# Mutations in a minibinder against acyl carrier protein AcpXL

Target, acyl carrier protein AcpXL: MNESVERQLYEIIAKQSGVDASAITPQSTLKDLGVDSLTAIETIFEIEEHFGVTLPDRDPNFDTDSVQGLATALQQALDGAAAAPGAA

Starting binder: QSEREEIVDALREIKELMRPLPKEVLVQVRDKLLSKSPDEQVEELRKFIEGVARESPDRDRYISIVEKYEIKFVNKFLIVAEDLIEQMN

A model of the two together, with the target as the first chain:
């Protein structure tokens, strides 16, 4: 993952959780950062809006408990956007 | 963005409508949804919301949100429902 993308992701999580970005690690979970389900959903919307992607939500087991899980989902979405022919 | 506001506001309100329900009802709804195809999930959630919100002045708004956002709303509903089930230990 691009380091700038990763830094921006951490800043969004910090904003939504109220935890300083420097205290967030890939092993951090939104739950441990004090984020409830509704705030987790708002965090996902913020990520989508910021990066201009749609995160995959066809999988009800799309579990972003961890920052690394969110990073993986974001990277998949960014890769999908780059691979989509005729995007307009 | 109205999508964020529409979805989050509806989920917050529906969560409060679900809170007094027995845990087993929420578990059954979750399991039923997970066993179905995406199109069937949308219809199943619509039926559930019609029931749980039947006395709510916002029932029609919730239904329109389900119809508008379809599987995107179902997936977010499942996140909220699972969290609520976990809290009901």
């Amino acid at each position: 993952m691009n380091e700038s993308v990763e830094r921006q992701l951490y800043e969004i999580i910090a904003k939504q959780s109220g935890v300083d970005a420097s205290a967030i690690t890939p092993q951090s979970t939104l739950k441990d950062l004090g984020v409830d389900s509704l705030t987790a959903i708002e965090t996902i919307f913020e990520i989508e809006e910021h990066f201009g992607v749609t995160l995959p939500d066809r999988d009800p087991n799309f579990d972003t408990d961890s920052v690394q899980g969110l990073a993986t989902a974001l990277q998949q979405a960014l890769d999908g956007a780059a691979a989509a022919p005729g995007a307009a | 963005q109205s999508e964020r506001e529409e979805i989050v506001d509806a989920l917050r309100e529906i969560k409060e409508l679900m809170r007094p329900l027995p845990k087993e009802v929420l578990v059954q709804v979750r399991d039923k949804l997970l066993s179905k195809s995406p199109d069937e999930q949308v219809e199943e959630l619509r039926k559930f919301i019609e029931g749980v919100a039947r006395e709510s002045p916002d029932r029609d708004r919730y239904i329109s949100i389900v119809e508008k956002y379809e599987i995107k709303f179902v997936n977010k509903f499942l996140i909220v429902a699972e969290d609520l089930i976990e809290q009901m230990n």

All structures and binding outcomes described here come from computation, not from experimental measurement.

## Trial 1: V to W at position 8

Binder V8, on helix 1, rests against target E42 and F45. If the binder is given W here, it is predicted to bind far worse. The complex cannot be modelled reliably, so the new contacts are unknown, but the indole may be too large for the space valine fills. The starting binder remains the working design.

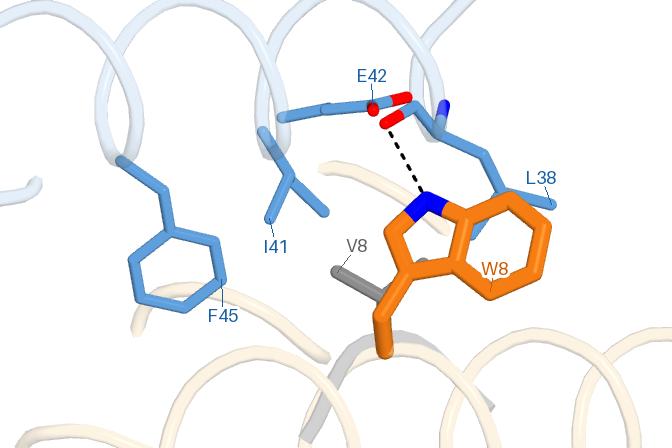
V to W at position 8, with the old side chain gray, the new one orange, and target L38, I41, E42 and F45 blue. Here and below, any dashes link polar atoms that lie close in one sampled model; some don't hold up in repeat predictions, and the text doesn't count them.

## Trial 2: R to Y at position 4 and I to Q at position 79

Binder R4 touches target F45 and forms a salt bridge with E49, while binder I79, on helix 5, meets target I41. With both mutations present, the predicted hold on the target loosens, and neither is kept. Y4 and Q79 retain the packing partners, and binder K72 gains contact with F45, but the salt bridge disappears. Either the lost charge or a polar amide beside I41 could be responsible.

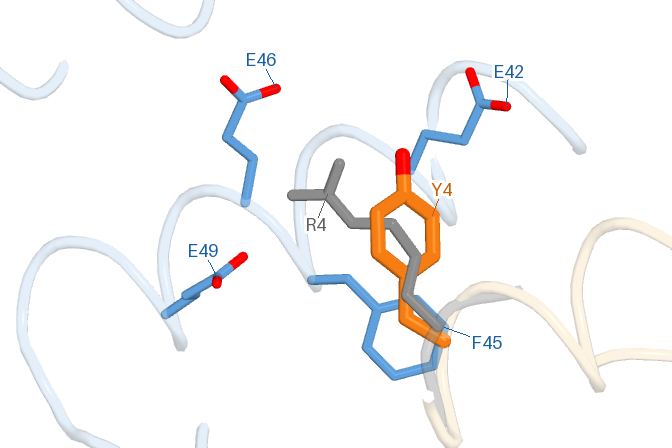
R to Y at position 4, with target E42, F45, E46 and E49.

## Trial 3: K to R at position 72 and K to F at position 76

On binder helix 5, K72 only grazes target D57, whereas K76 forms a salt bridge with it and lies against I41 and F45. Predicted binding improves greatly, and both mutations enter the working design.

R72 pairs with target E48, and F76 covers target I41, I44 and F45. Binder I79 gains contact with target S37, while binder N75 leaves target R58. A phenyl ring plausibly suits the hydrophobic patch better than lysine, although its contribution cannot be separated here from that of the new salt bridge.

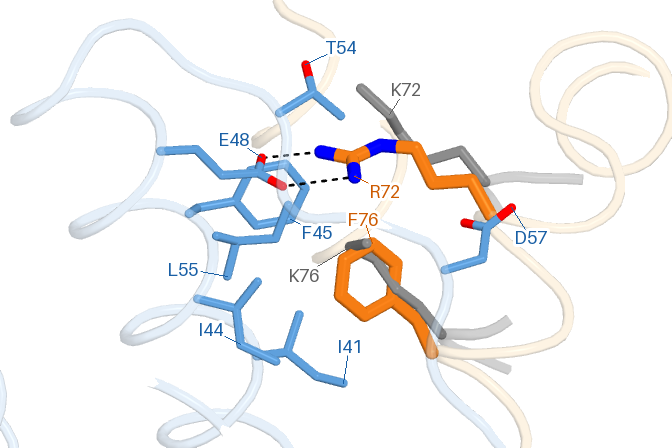
K to R at position 72 and K to F at position 76, with target I41, I44, F45, E48 and D57.

## Trial 4: R to K at position 4 and F to L at position 76

Binder R4 now pairs with target E42, E46 and E49 and touches F45, while binder F76 covers target I41, I44 and F45. When both mutations are applied, modelled binding weakens sharply, and they are discarded.

K4 lies along target F45, E48 and E49 but bridges only to E48, and L76 reaches only I41. Binder E3 and I79 lose target F45 and I41, respectively, although binder R12 gains a salt bridge with E42. Thinner coverage of the hydrophobic patch is a likely cost.

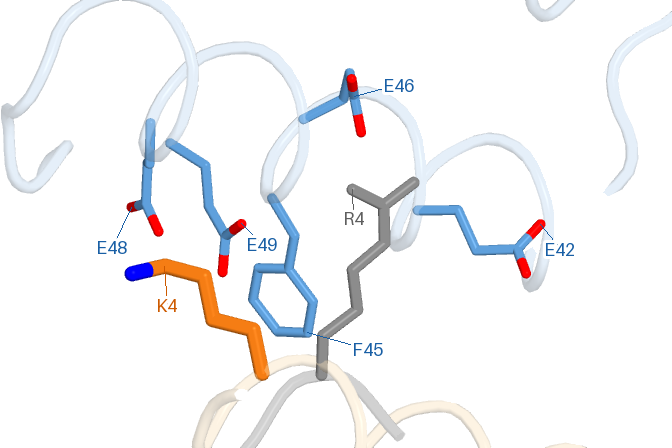
R to K at position 4, with target E42, F45, E46, E48 and E49.

## Trial 5: R to K at position 4 and E to K at position 82

Binder R4 engages target F45 and the surrounding glutamates, and binder E82 touches target loop residue F62. Given these lysines, the binder is expected to bind about as well as before, so the working design stands.

K4 keeps F45 and the salt bridge with E46, while K82 finds no stable partner. Unless the effects cancel, lysine is tolerated at position 4, which points toward L76 as the main liability in trial 4.

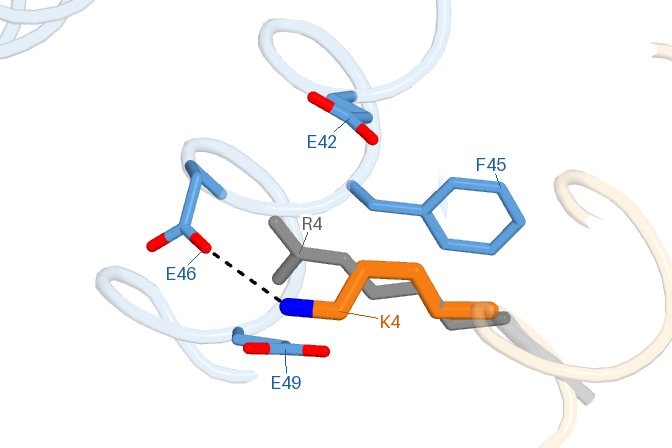
R to K at position 4, with target E42, F45, E46 and E49.

## Trial 6: E to F at position 82

Binder E82, beside target F62, now changes alone. Provided F is present, the predicted hold tightens, and the mutation is carried forward.

F82 lies against target P60 and N61, and binder I79 and D83 gain contacts with target P60 and F62, respectively. Binder E86 loses its salt bridge with target K31 and sits near the like-charged D63. Aromatic rings pack well against proline, and a closer fit to this loop seems to outweigh the electrostatic cost.

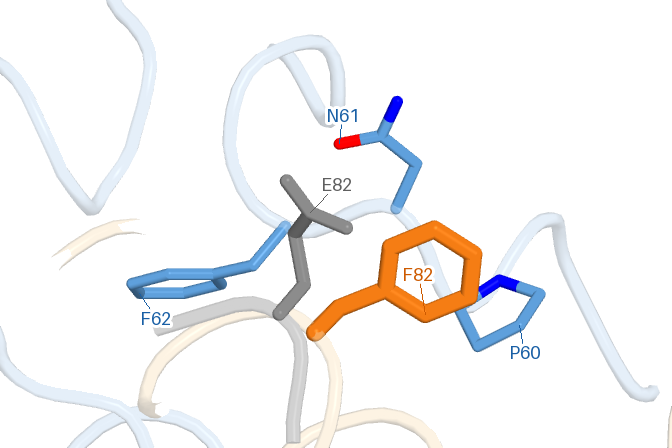
E to F at position 82, with target P60, N61 and F62.

## Trial 7: R to A at position 72

Binder R72 forms a salt bridge with target E48. With alanine, computed binding deteriorates greatly relative to the working design, which keeps R72.

A72 makes no lasting contact. Binder E3 also loses target F45, R4 its bridge to E42, and N75 its hydrogen bond to D57. New contacts from binder L11 to target L38 and binder E86 to target K31 do not compensate, suggesting that R72 helps position both helices.

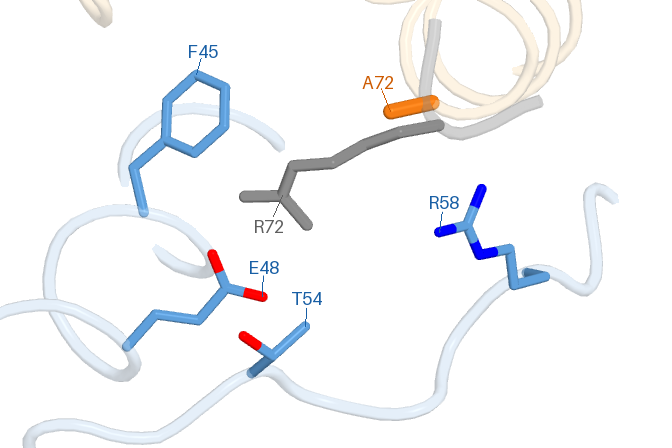
R to A at position 72, with target F45, E48, T54 and R58.

## Trial 8: R to K at position 4 and R to F at position 72

Binder R4 pairs with target E42, E46 and E49, and binder R72 with E48. When both are replaced, predicted binding weakens severely, and the pair is dropped. No dependable binding geometry emerges. Phenylalanine, like alanine, cannot form a salt bridge with E48, which may explain the result, though K4 could contribute.

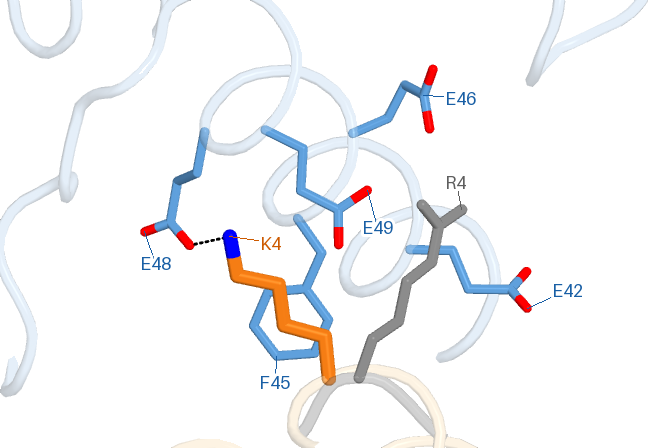
R to K at position 4, with target E42, F45, E46, E48 and E49.

## Trial 9: F to Y at position 76

Binder F76 sits on target I41, I44 and F45. If given tyrosine instead, the binder is predicted to bind far worse, so F76 stays.

Y76 keeps I41 and F45 but loses I44. Binder E3 and N75 lose their packing against target F45 and D57, respectively, and target E42 switches its salt bridge from binder R4 to R12. The added hydroxyl is probably costly to bury in this nonpolar site and may displace the ring.

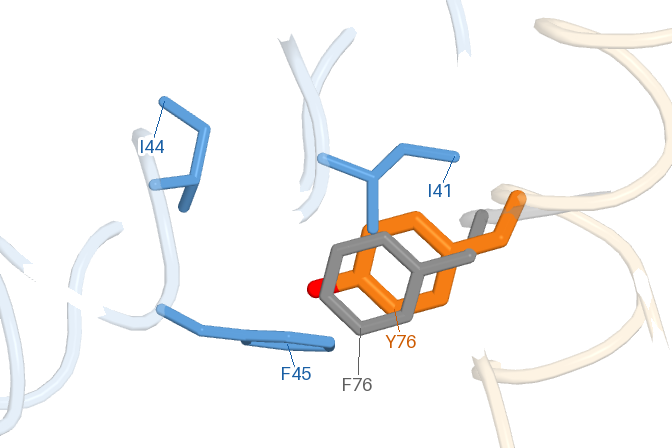
F to Y at position 76, with target I41, I44 and F45.

## Trial 10: R to V at position 4

Binder R4 combines packing against target F45 with salt bridges to E42, E46 and E49. With valine present, the modelled hold loosens, and R4 is retained.

V4 still touches F45 but cannot pair with the glutamates, and binder D83 and E86 lose contact with target F62 and D63, respectively. Positive charge at position 4 therefore appears to add something that packing alone does not supply.

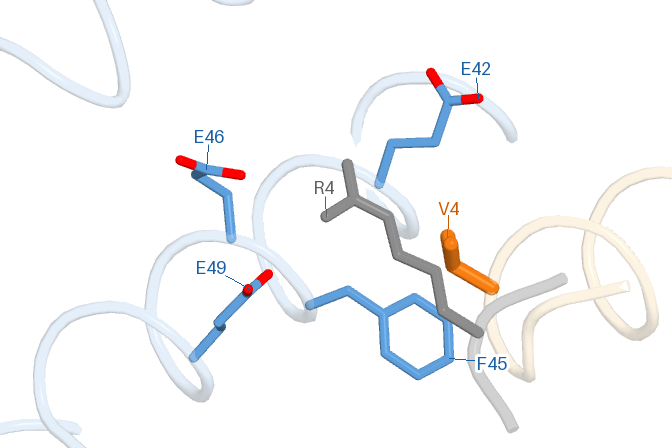
R to V at position 4, with target E42, F45, E46 and E49.

## Trial 11: R to K at position 72 and F to K at position 82

Binder R72 pairs with target E48, and binder F82 rests on target P60 and N61. Predicted binding deteriorates, and neither lysine is adopted.

K72 keeps the E48 bridge and touches F45, while binder K82 and E86 pair with target D65 and K31, respectively. However, binder N75 loses target D57, and binder L78 loses target P60. The added salt bridges may not repay the lost loop contacts, although either mutation could account for the decline.

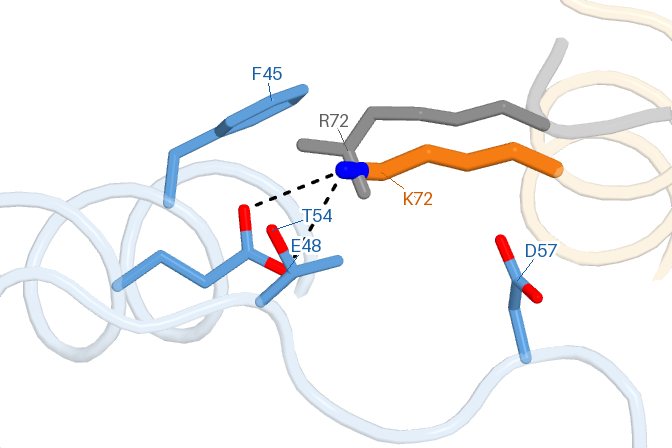
R to K at position 72, with target F45, E48, T54 and D57.

## Trial 12: I to V at position 79 and F to L at position 82

Binder I79 contacts target S37, I41 and P60, and binder F82 contacts P60 and N61. When both mutations are applied, binding is expected to weaken, leaving the working design unchanged.

V79 keeps S37 and I41 but falls short of P60, which L82 only skims. Binder L78 also loses P60, and binder D83 loses target F62 and its hydrogen bond to the S37 backbone. The smaller side chains probably leave the loop poorly supported.

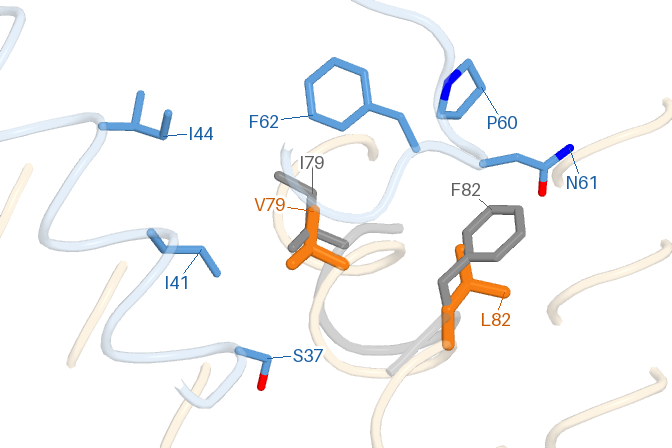
I to V at position 79 and F to L at position 82, with target S37, I41, P60, N61 and F62.

## Trial 13: R to N at position 4 and L to N at position 11

Binder R4 engages target F45 and its neighboring glutamates, while binder L11 lightly brushes target L38 and I41. Given both asparagines, the binder is predicted to bind far worse, and they are rejected. The modelled complex is too uncertain to assign contacts. N4 removes a useful charge, and N11 might disturb the packing or stability of helix 1.

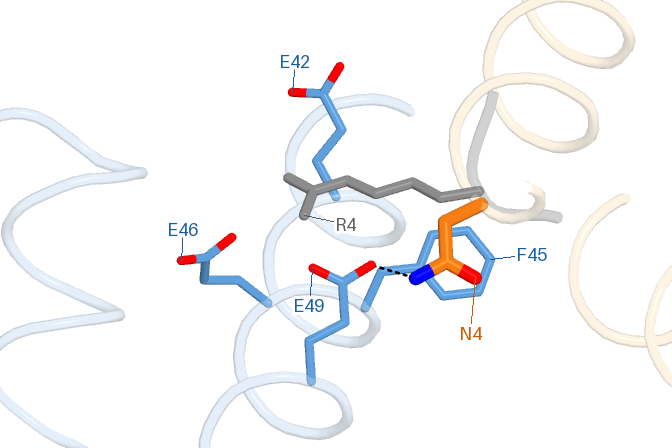
R to N at position 4, with target E42, F45, E46 and E49.

## Trial 14: F to I at position 76 and I to Q at position 79

Binder F76 covers target I41, I44 and F45, and binder I79 spans target S37, I41 and P60. With both mutations present, the computed hold loosens drastically, and neither is kept. The binder has no reliable placement, so contacts offer no explanation. Removing the ring while adding a polar neighbor plausibly erodes the hydrophobic center of the interface.

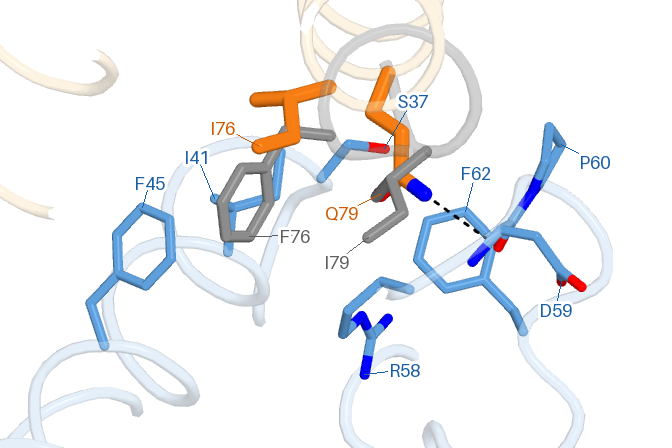
F to I at position 76 and I to Q at position 79, with target S37, I41, F45 and P60.

## Trial 15: R to K at position 72

Binder R72, the partner of target E48, is the only residue changed. Modelled binding deteriorates, so the working design keeps arginine.

K72 preserves the salt bridge, but binder N75 and E86 no longer rest against target D57 and D63, respectively. Charge alone seems insufficient: the longer reach and broader hydrogen bonding of arginine may seat helix 5 more favorably.

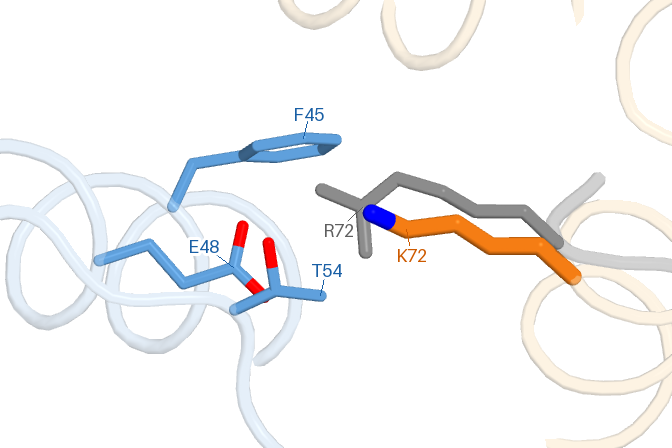
R to K at position 72, with target F45, E48 and T54.

## Trial 16: R to S at position 12 and F to D at position 76

Binder R12 lies against target L38, and binder F76 against target I41, I44 and F45. When these mutations are applied, predicted binding weakens greatly, and both are discarded.

S12 scarcely reaches L38, and D76 retains only I41. Binder V8, N75 and D83 also lose packing contacts, although R4 and R72 gain some. A carboxylate on a hydrophobic patch of an acidic target is probably unfavorable, but its effect is not isolated from that of S12.

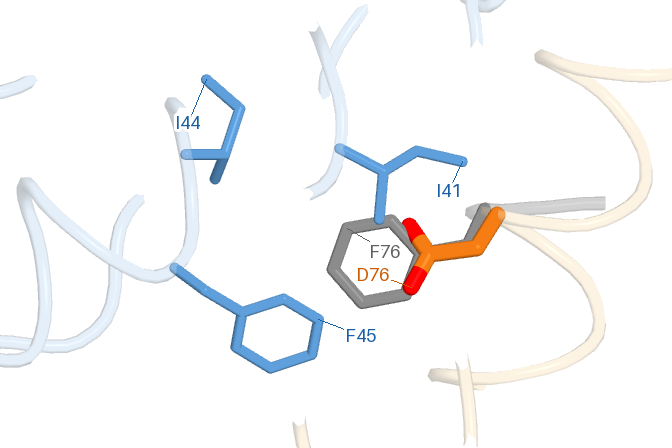
F to D at position 76, with target I41, I44 and F45.

## Trial 17: I to Y at position 79 and E to S at position 86

Binder I79 touches target S37, I41 and P60, while binder E86 sits against the similarly charged target D63. If given both mutations, the binder is predicted to bind better, and they join the working design.

Y79 contacts target A40, I41, I44, P60 and F62 and forms hydrogen bonds with R58 and D65. S86 forms a hydrogen bond with target K31, while binder N75 loses its packing against D57. Tyrosine appears to fill the space between the target's helix and loop, with partners for its hydroxyl, and serine removes a likely repulsion. Either or both may drive the gain.

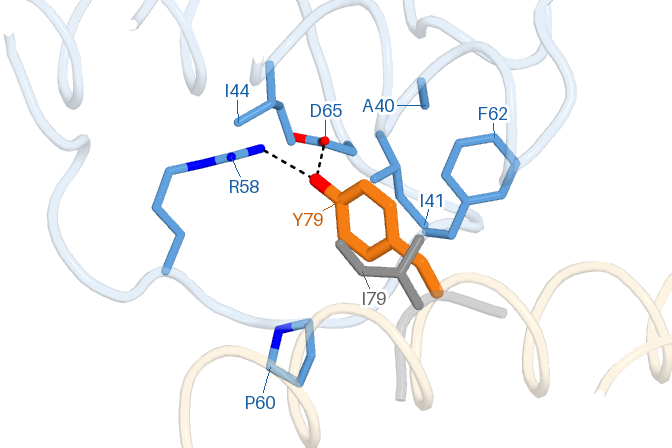
I to Y at position 79, with target A40, I41, I44, R58, P60, F62 and D65.

## Trial 18: F to L at position 76

Binder F76 still covers target I41, I44 and F45, now alongside Y79. With leucine present, the predicted hold loosens, and F76 is retained.

L76 keeps I41 and F45 but misses I44, and binder E3 loses F45. Hydrophobicity alone apparently cannot replace the reach of the ring. The penalty is milder than in trial 4, perhaps because R4 is intact or because Y79 also covers I44.

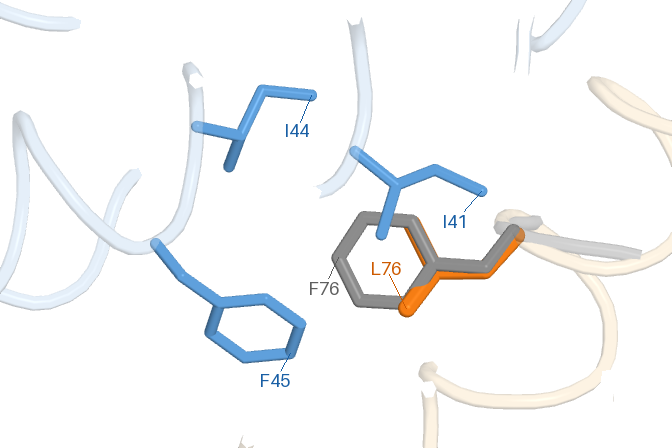
F to L at position 76, with target I41, I44 and F45.

## The design with R72, F76, Y79, F82 and S86

The best design overall comes from trial 17 and includes the mutations of trials 3 and 6. It is predicted to bind far better than the starting binder, and its interface is modelled with confidence.

Final binder: QSEREEIVDALREIKELMRPLPKEVLVQVRDKLLSKSPDEQVEELRKFIEGVARESPDRDRYISIVEKYEIRFVNFFLYVAFDLISQMN

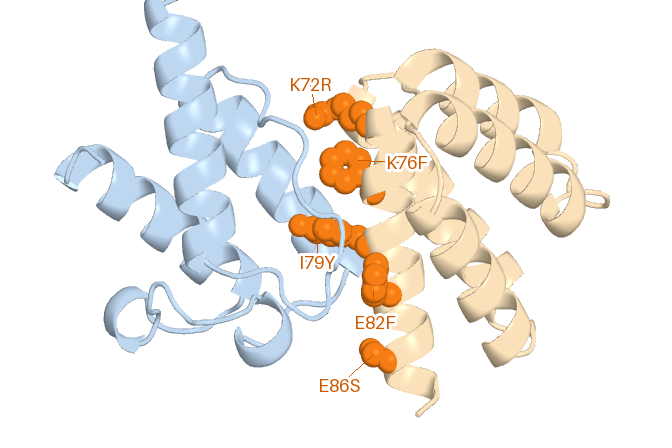
The final complex, with the target pale blue, the binder pale orange, and side chains that differ from the start as orange spheres.

The predictions favor an aromatic center on binder helix 5, with positive charges nearby. Position 76 prefers phenylalanine over target I41, I44 and F45, and position 82 benefits from phenylalanine against target P60 and N61. Tyrosine at 79, spanning the target's helix and loop, and a small neutral serine at 86 are favored as a pair. Position 72 prefers arginine opposite target E48, even over lysine. Position 4 favors a long cationic side chain among target E42, E46 and E49, where lysine may suffice.

The same predictions argue against smaller, hydroxyl-bearing or acidic residues at binder position 76, neutral residues at 4 or 72, tryptophan at 8, and shrinking 79 and 82 together.